# Side-chain changes in a minibinder against a TRIM14-like protein

The target is tripartite motif-containing protein 14-like from *Engraulis encrasicolus*.

Target sequence: MAQSIEMCLPKDQLKKRLTCLVCKDIFKDPYQLPCPTLNKYTANPFLHVSDDLLTVRRLKNPQYYPPHPLRFTEDPQVLSTQCASHGRHYWELEAEGSWDIAVTYETITTTLSAFGTDAQSWSLRHDSKGRLFAYHTGERQRIHKSLTHNTIGVVVDFYEGEIIFKEMGTTYNHLHTFEVDLNQPVCLGLGLFRPDLNTTISVKKNYSG

Starting binder sequence: DDDDDDDDYYLERIKDLIAAYRNMKKNGKIKPSPAQEALFEAMEEAAETMTDKEGLRALYRAFRALLMALLAQQ

In silico complex, binder last:
């Protein structure tokens, strides 16, 4: 138990007070949550989840995973173990290559749908050409911005009914906002669709306020 | 819009599965039976001529099912 807590990302320790200036700009009184982990039992066979459960990598060859009712079998996707149900939440991710970073209702485990293809999820997609898209209900919207950093912030705001994607650096830049009537818990979803890229996503921060 | 990766999604996923099959067979990670090899070759031939999106999705699912079965028997 103590070893797993110490293997979380720096500054994401349970009970440690927050010193992040970006989180204090977004939240009135932020503090760290337990280290966010990826649910390896949801991971598609083309995805490898690191031992500390914080990094997912796309594989060229699939691995055998035992069947599991919550496992994505068609799409190379994985879910977080922690979900948000009220208030404001923030995930910060380092992501390289082509990827989806999504916010999804837990109900997606009953359909195992690709992120952004139905009403259950809202996805930011970075494709192999470096283009960004907002994706929801199978409808995509080109975001005419290019990333200059590999750090993405995701804000879920149950008070305002918003899902906000940002690029994080010395300052942060808005990428897209979904206006949503959030009426159930939401989890983080990660997708890694292209095996010819060294695509990884690492969860770095998880805050609440 | 015509440059969207989604337009070629299943074709690219099939190519990935074919490459994985051959790599794992060469490296000994899977050991297909003669019947499984014949099925793979039939599906590969079908993929060379398939242009229908729903047909490509069905082939992708068939390739995935075969590959998962082969991995499970190891």
């Amino acid at each position: 138990m103590a070893q797993s807590i110490e293997m979380c990302l720096p500054k994401d320790q349970l009970k440690k007070r927050l010193t992040c200036l970006v989180c204090k700009d977004i939240f009135k009184d932020p503090y760290q949550l337990p280290c966010p982990t990826l649910n390896k039992y949801t991971a598609n066979p083309f995805l490898h989840v690191s031992d500390d459960l914080l990094t997912v990598r796309r594989l060229k060859n699939p691995q055998y995973y035992p069947p599991h009712p919550l496992r994505f079998t068609e799409d190379p996707q994985v879910l977080s173990t922690q979900c948000a149900s009220h208030g404001r939440h923030y995930w910060e991710l380092e992501a390289e290559g082509s990827w989806d970073i999504a916010v999804t209702y837990e109900t997606i485990t009953t359909t195992l749908s690709a992120f952004g293809t139905d009403a259950q999820s809202w996805s930011l997609r970075h494709d192999s050409k470096g283009r960004l898209f907002a994706y929801h209900t199978g409808e995509r919207q080109r975001i005419h911005k290019s990333l200059t950093h590999n750090t993405i912030g995701v804000v879920v705001d149950f008070y305002e009914g918003e899902i906000i994607f940002k690029e994080m650096g010395t300052t942060y830049n808005h990428l897209h906002t979904f206006e949503v009537d959030l009426n159930q818990p939401v989890c983080l979803g990660l997708g890694l669709f292209r095996p010819d890229l060294n695509t990884t996503i690492s969860v770095k921060k998880n805050y609440s306020g | 819009d015509d440059d969207d990766d989604d337009d070629d999604y299943y074709l690219e996923r099939i190519k990935d599965l074919i490459a994985a099959y051959r790599n794992m067979k060469k490296n000994g990670k899977i050991k297909p039976s003669p019947a499984q090899e014949a099925l793979f070759e039939a599906m590969e031939e079908a993929a060379e001529t398939m242009t229908d999106k729903e047909g490509l999705r069905a082939l992708y699912r068939a390739f995935r099912a075969l590959l998962m079965a082969l991995l499970a028997q190891q």

All structures, and all effects of changes on binding, are computed rather than measured.

## 1. R13Y+A20T

In silico, R13Y+A20T should lower affinity for the target. On binder helix 1, R13 lies near the like-charged target R58, and A20 grazes target K60, N61 and P62. The variant cannot be placed reliably on the target, so its contacts offer no explanation. The starting design remains the reference, the best design so far and the one on which the next change is made.

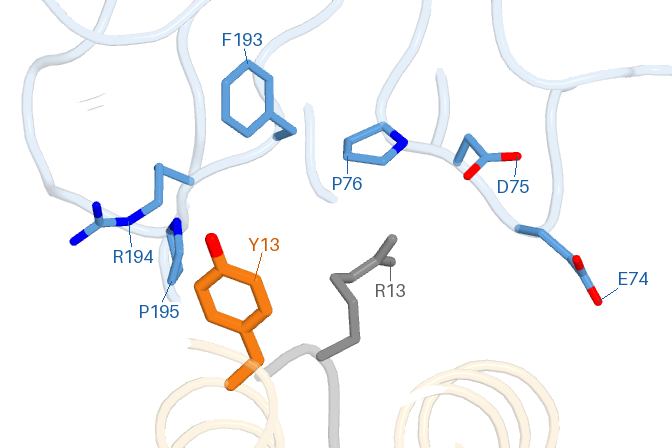
R13Y near target E74, D75, P76 and F193, with the old side chain gray, the new one orange and target residues blue. Here and below, any dashes link polar atoms that lie close in one sampled model; the text follows the consensus of the predictions, so the two can differ.

## 2. D4F+E12R

The D4F+E12R variant is predicted to gain affinity. In the binder's N-terminal loop, D4 forms a salt bridge with target R140. F4 instead lies against target R125, H126, D127, F133 and F193, while its backbone hydrogen-bonds to R140. On helix 1, E12R places a like charge near target R194. Burial of the phenyl ring therefore seems the likelier benefit, although the changes are not separated. This variant becomes the reference.

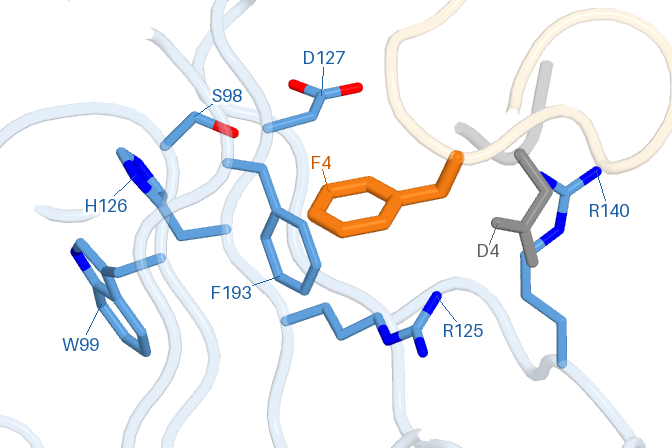
D4F among target R125, H126, D127, R140 and F193, with the old binder superposed on the new pose.

## 3. Y60F

The Y60F variant is expected to bind more tightly than the reference. On binder helix 3, either ring rests against target E74, but only tyrosine hydrogen-bonds to its backbone. With the hydroxyl gone, binder R13 bonds to that backbone instead. The hydroxyl may cost more to desolvate than its bond returns when another donor is available. F60 is carried forward.

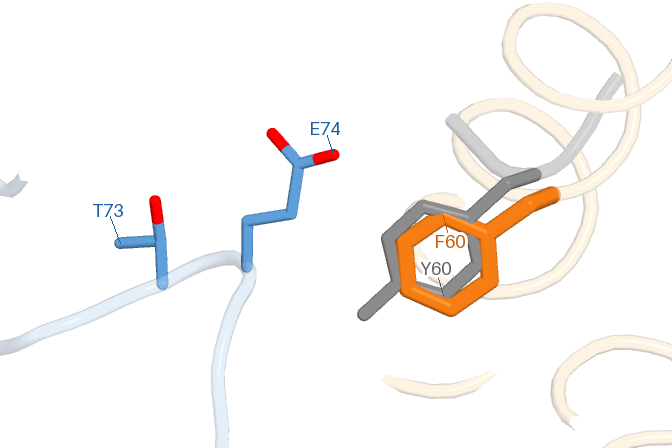
Y60F beside target T73 and E74.

## 4. D16A+R57N

In silico, D16A+R57N should lower affinity sharply. In the reference, D16 on helix 1 touches target P195, and R57 on helix 3 forms a salt bridge with target E74. Removing a charged contact residue from each helix may undermine docking, but the variant has no dependable pose to confirm this. Neither change is kept.

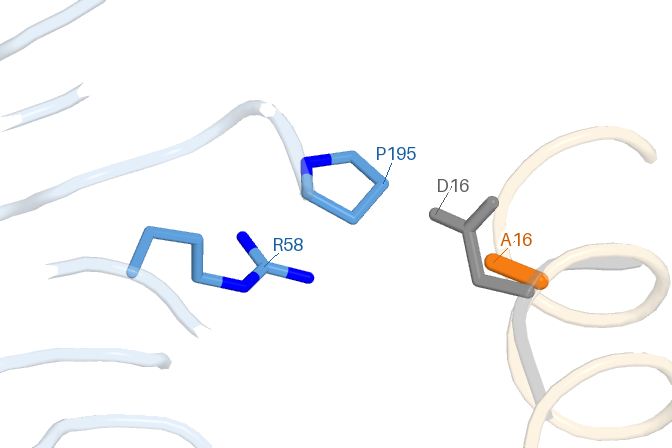
D16A near target R58 and P195, with the variant superposed on the earlier design's pose.

## 5. N23D+R64F

The N23D+R64F variant is predicted to gain affinity. Binder position 23, on helix 1, hydrogen-bonds to target N61 with either side chain. On helix 3, R64F gives up a hydrogen bond to the target T73 backbone and brings a ring against target P45 and F46. This nonpolar patch plausibly suits phenylalanine better than arginine, though D23 may also contribute. Both changes enter the reference.

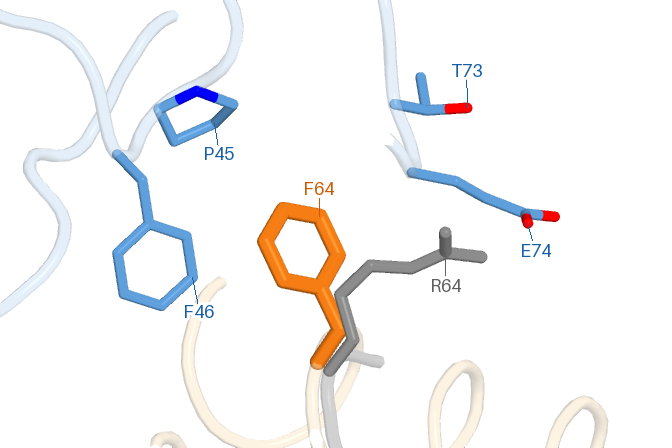
R64F beside target P45, F46, T73 and E74.

## 6. Y10N+D23A

The Y10N+D23A variant is expected to bind less tightly than the reference. Helix 1 loses the hydrogen bonds from Y10 to target E74 and from D23 to target N61. N10 finds no lasting partner, and A23 only brushes target N61. Either loss could matter, and a new salt bridge from binder R13 to target D75 apparently does not compensate. The reference stands.

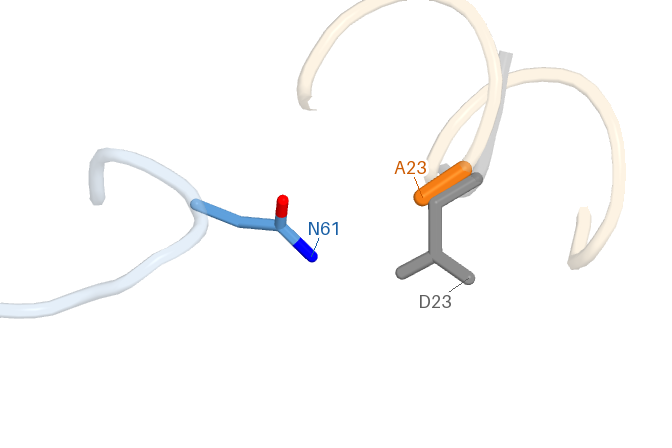
D23A beside target N61.

## 7. F4G+R57Y

In silico, F4G+R57Y should reduce affinity. Binder F4 rests on target R125 and F193, which glycine scarcely reaches. Binder Y57 still contacts target E74, but a neutral hydrogen bond replaces the salt bridge. Lost packing, a more flexible loop and weaker charge pairing are all possible causes. The variant is discarded.

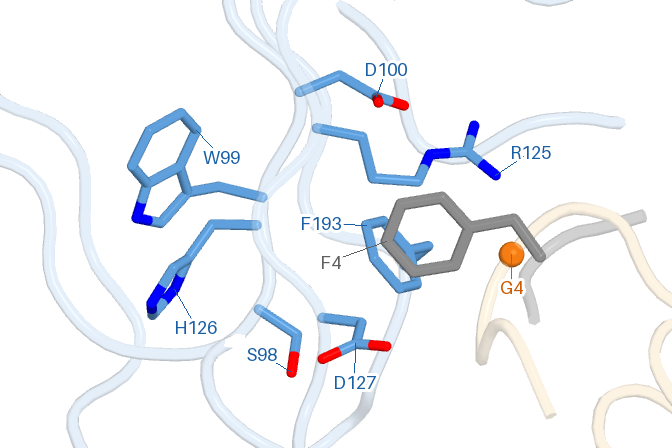
F4G near target R125, H126, D127 and F193.

## 8. R13K+A20S+E44K

The R13K+A20S+E44K variant is predicted to gain affinity. Binder K13 retains the hydrogen bond to the target E74 backbone, adds a salt bridge with target D75 and avoids arginine's close approach to target R58. Binder S20 turns a packing contact with target N61 into a hydrogen bond. Position 44, on helix 2, makes no persistent target contact before or after.

Nearby, binder D16 switches its salt bridge from target R58 to R194, and binder D23 pairs with target K60. Better polar matching along helix 1 is a reasonable explanation, though no single change can be credited. All three are carried forward.

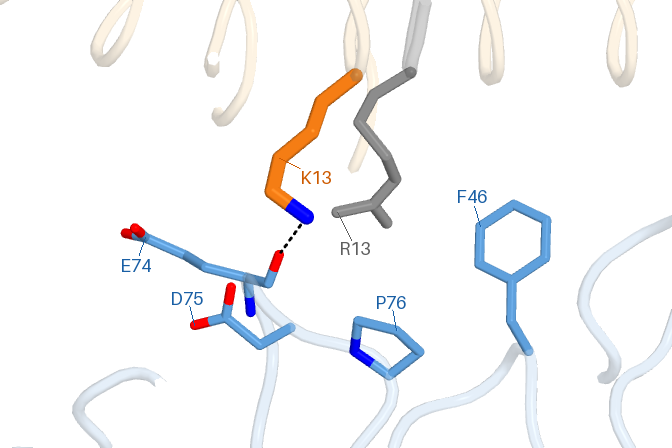
R13K near target F46, E74, D75 and P76.

## 9. D2T+F60Y+F64N

The D2T+F60Y+F64N variant is expected to bind more weakly than the reference. In the binder loop, D2T removes a contact with the like-charged target D127. On helix 3, Y60 and N64 hydrogen-bond to the backbones of target E74 and T73, respectively, but the packing of F64 against target P45 and T73 disappears. Together with variant 3, this suggests that nonpolar rings serve better here than added backbone bonds. The reference is unchanged.

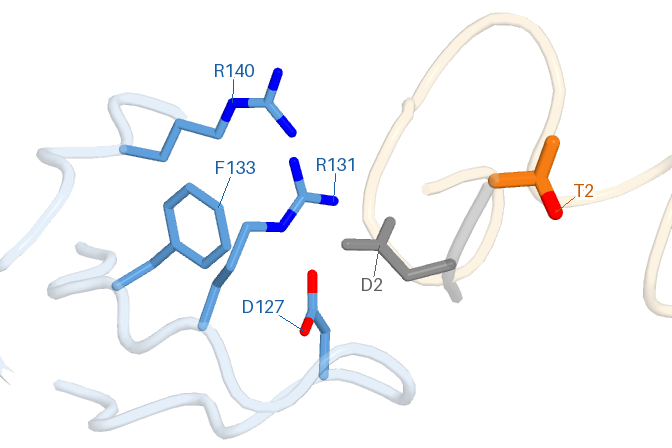
D2T near target D127, R131, F133 and R140.

## 10. Y9R+M24L

In silico, Y9R+M24L should leave affinity about the same. On helix 1, Y9 hydrogen-bonds to target D75, whereas R9 forms salt bridges with target E74 and D75. Binder L24 keeps methionine's contact with target N61 but not with P62. The effects may cancel, or each may be small. Neither change is adopted.

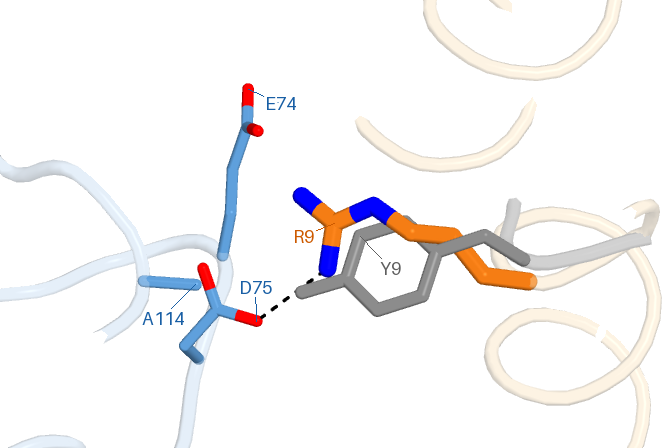
Y9R near target E74, D75 and A114.

## 11. Y10Q+S20A+M50A

The Y10Q+S20A+M50A variant is predicted to keep roughly the affinity of the reference. Binder Q10 loses the hydrogen bond to target E74, and A20 trades its bond to target N61 for packing against F46 and N61. Binder loop position 50 has no stable target contact in either form. The salt bridge from binder D16 to target R194 also lapses, so none of these polar links appears indispensable. The reference is retained.

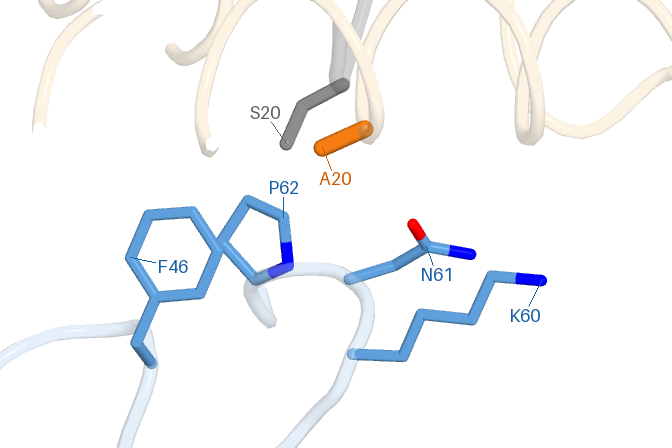
S20A among target F46, K60, N61 and P62.

## 12. F4P+F60R

The F4P+F60R variant is expected to bind less tightly than the reference. Binder F4 sits against target R125, F133, Y135 and R140, whereas P4 touches target T117 and the neighboring loop contacts rearrange. Binder R60 gains a salt bridge with target E74, but binder K13 loses its bond to that residue's backbone. Disruption at either site could outweigh the new charge pair. Both changes are dropped.

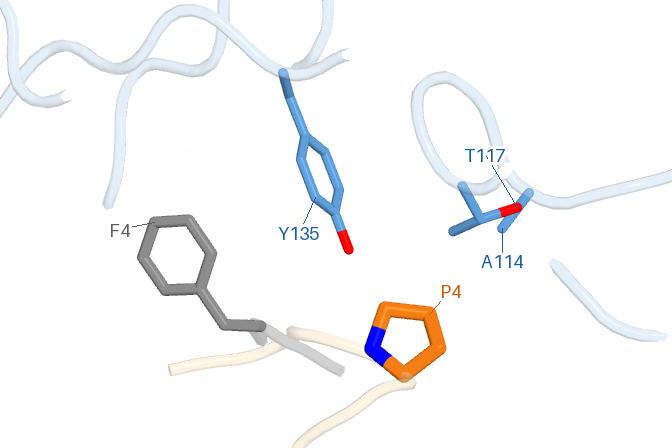
F4P near target A114, T117 and Y135, with the old binder superposed on the new pose.

## 13. F4Y+D16N+L71F

In silico, F4Y+D16N+L71F should lower affinity. Binder Y4 stays on target R125 but exchanges F133, Y135 and R140 for A114 and F193. Neutral N16 cannot maintain the salt bridge with target R194 and makes only glancing contacts. On helix 3, F71 meets target P62, Q63 and Y64 just as leucine does. The cost cannot be assigned to one change, and the reference stands.

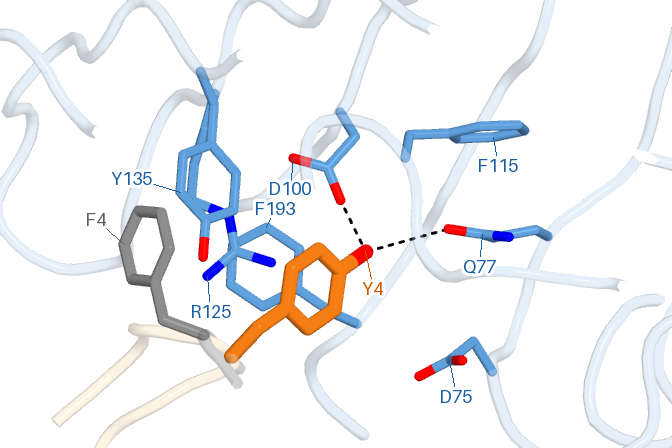
F4Y near target F115, R125, Y135 and F193.

## 14. A72K

The A72K variant is predicted to retain about the same affinity. Near the end of binder helix 3, alanine and lysine both lean on target Y64. The longer, charged side chain finds no additional partner, which suggests a tolerant position at the edge of the interface. The reference keeps A72.

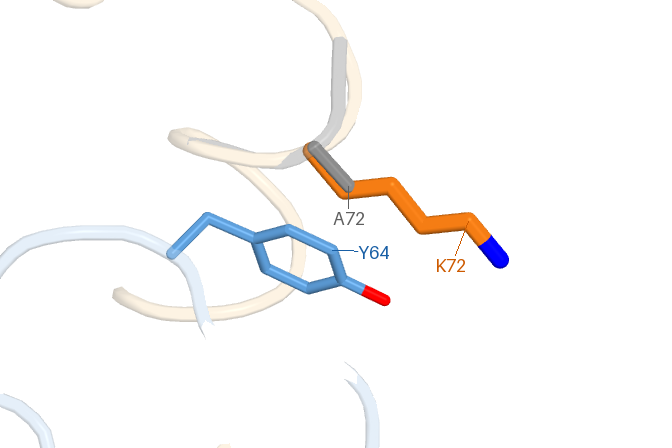
A72K beside target Y64.

## 15. Y10M+L71Q

The Y10M+L71Q variant is expected to bind more weakly than the reference. Binder M10 lacks the hydrogen bond to target E74. Binder Q71 bonds to the target P62 backbone and still touches Y64, but loses leucine's packing against P62 and Q63. Because variant 11 tolerates the loss of Y10, the polar side chain at 71 is the likelier cause. The variant is set aside.

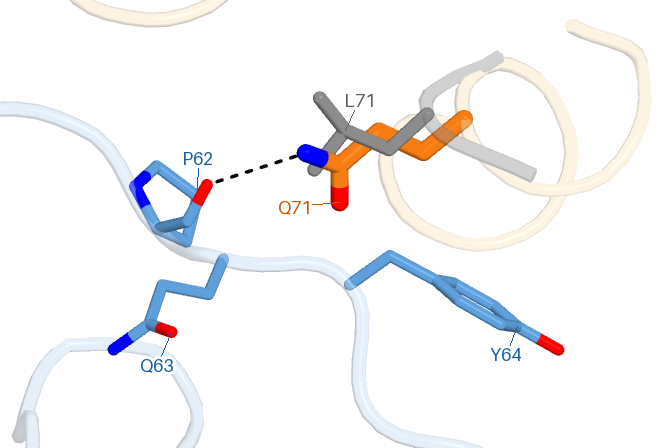
L71Q beside target P62, Q63 and Y64.

## 16. L71Y

In silico, L71Y should lower affinity greatly. Binder Y71 contacts target Q63 and Y64 but no longer P62. Distant salt bridges, from binder D1 to target R131 and binder D16 to target R194, also disappear. The bulky phenol may fit poorly where leucine sits and so shift the binder, a reading consistent with the F71 result in variant 13. L71 is retained.

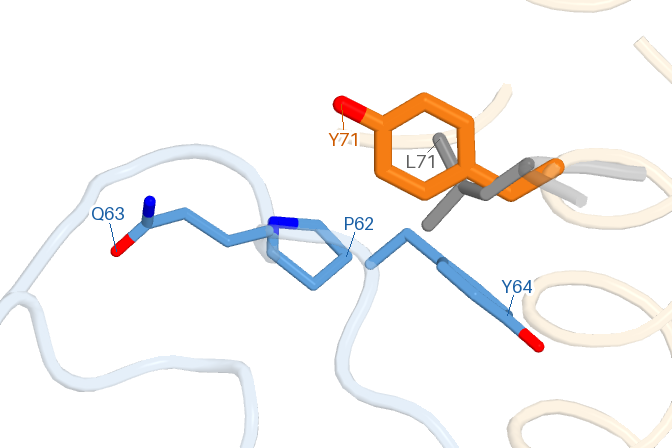
L71Y beside target P62, Q63 and Y64.

## 17. K13Y

The K13Y variant is predicted to lose affinity. Binder Y13 hydrogen-bonds to target D75 and lies against D75 and P76, but gives up lysine's salt bridge with D75 and its bond to the target E74 backbone. This acidic loop appears to prefer a positive charge to a ring at position 13, which also fits variant 1. K13 is retained.

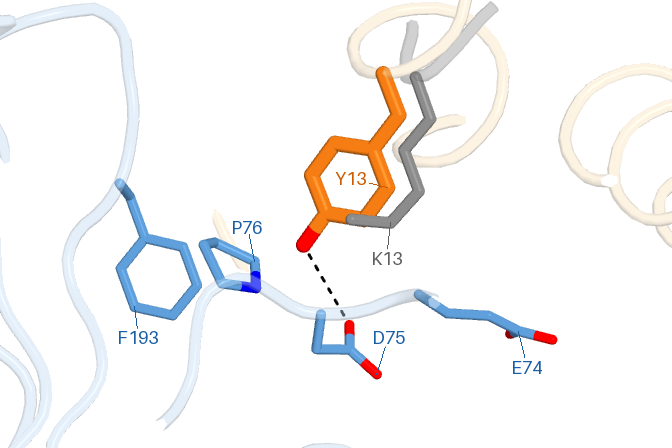
K13Y near target E74, D75, P76 and F193.

## Final design and target preferences

The best design is variant 8, which carries D4F+E12R+R13K+A20S+N23D+E44K+Y60F+R64F and is predicted to bind far more tightly than the starting design.

Final binder sequence: DDDFDDDDYYLRKIKDLIASYRDMKKNGKIKPSPAQEALFEAMKEAAETMTDKEGLRALFRAFFALLMALLAQQ

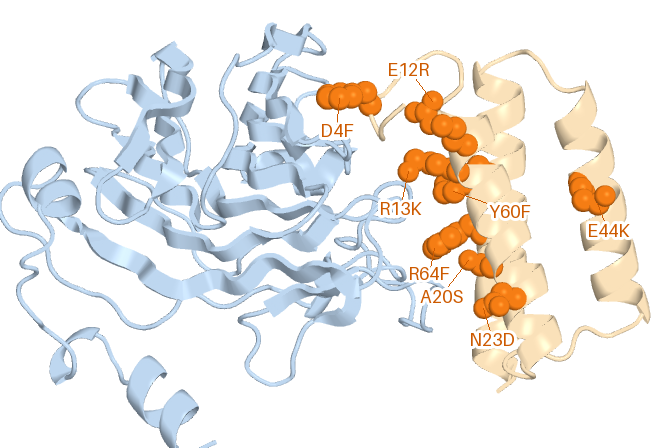
The final complex, with the target pale blue, the binder pale orange and side chains that differ from the start as orange spheres.

The predictions favor nonpolar contacts from the binder's N-terminal loop and helix 3, combined with charge pairing along the helices. Single changes give the clearest evidence: leucine at 71 against target P62, Q63 and Y64, phenylalanine at 60 against target E74, and lysine at 13 beside target E74 and D75.

Combined changes also support phenylalanine at 4, among target R125, F133, Y135 and R140, and at 64, against target P45 and T73. With the same caution, they favor aspartates at 16 and 23, facing target R194 and K60, and arginine at 57, facing target E74. Binder positions 9, 10, 20, 24 and 72 appear to accept some substitutions.

The changes to avoid are tyrosine at binder positions 13, 60 and especially 71, and probably also other aromatic or polar residues at 71, replacement of F4 and loss of charge at 16 or 57. In these models, an added hydrogen bond or salt bridge is generally a poor exchange for well-fitted nonpolar packing.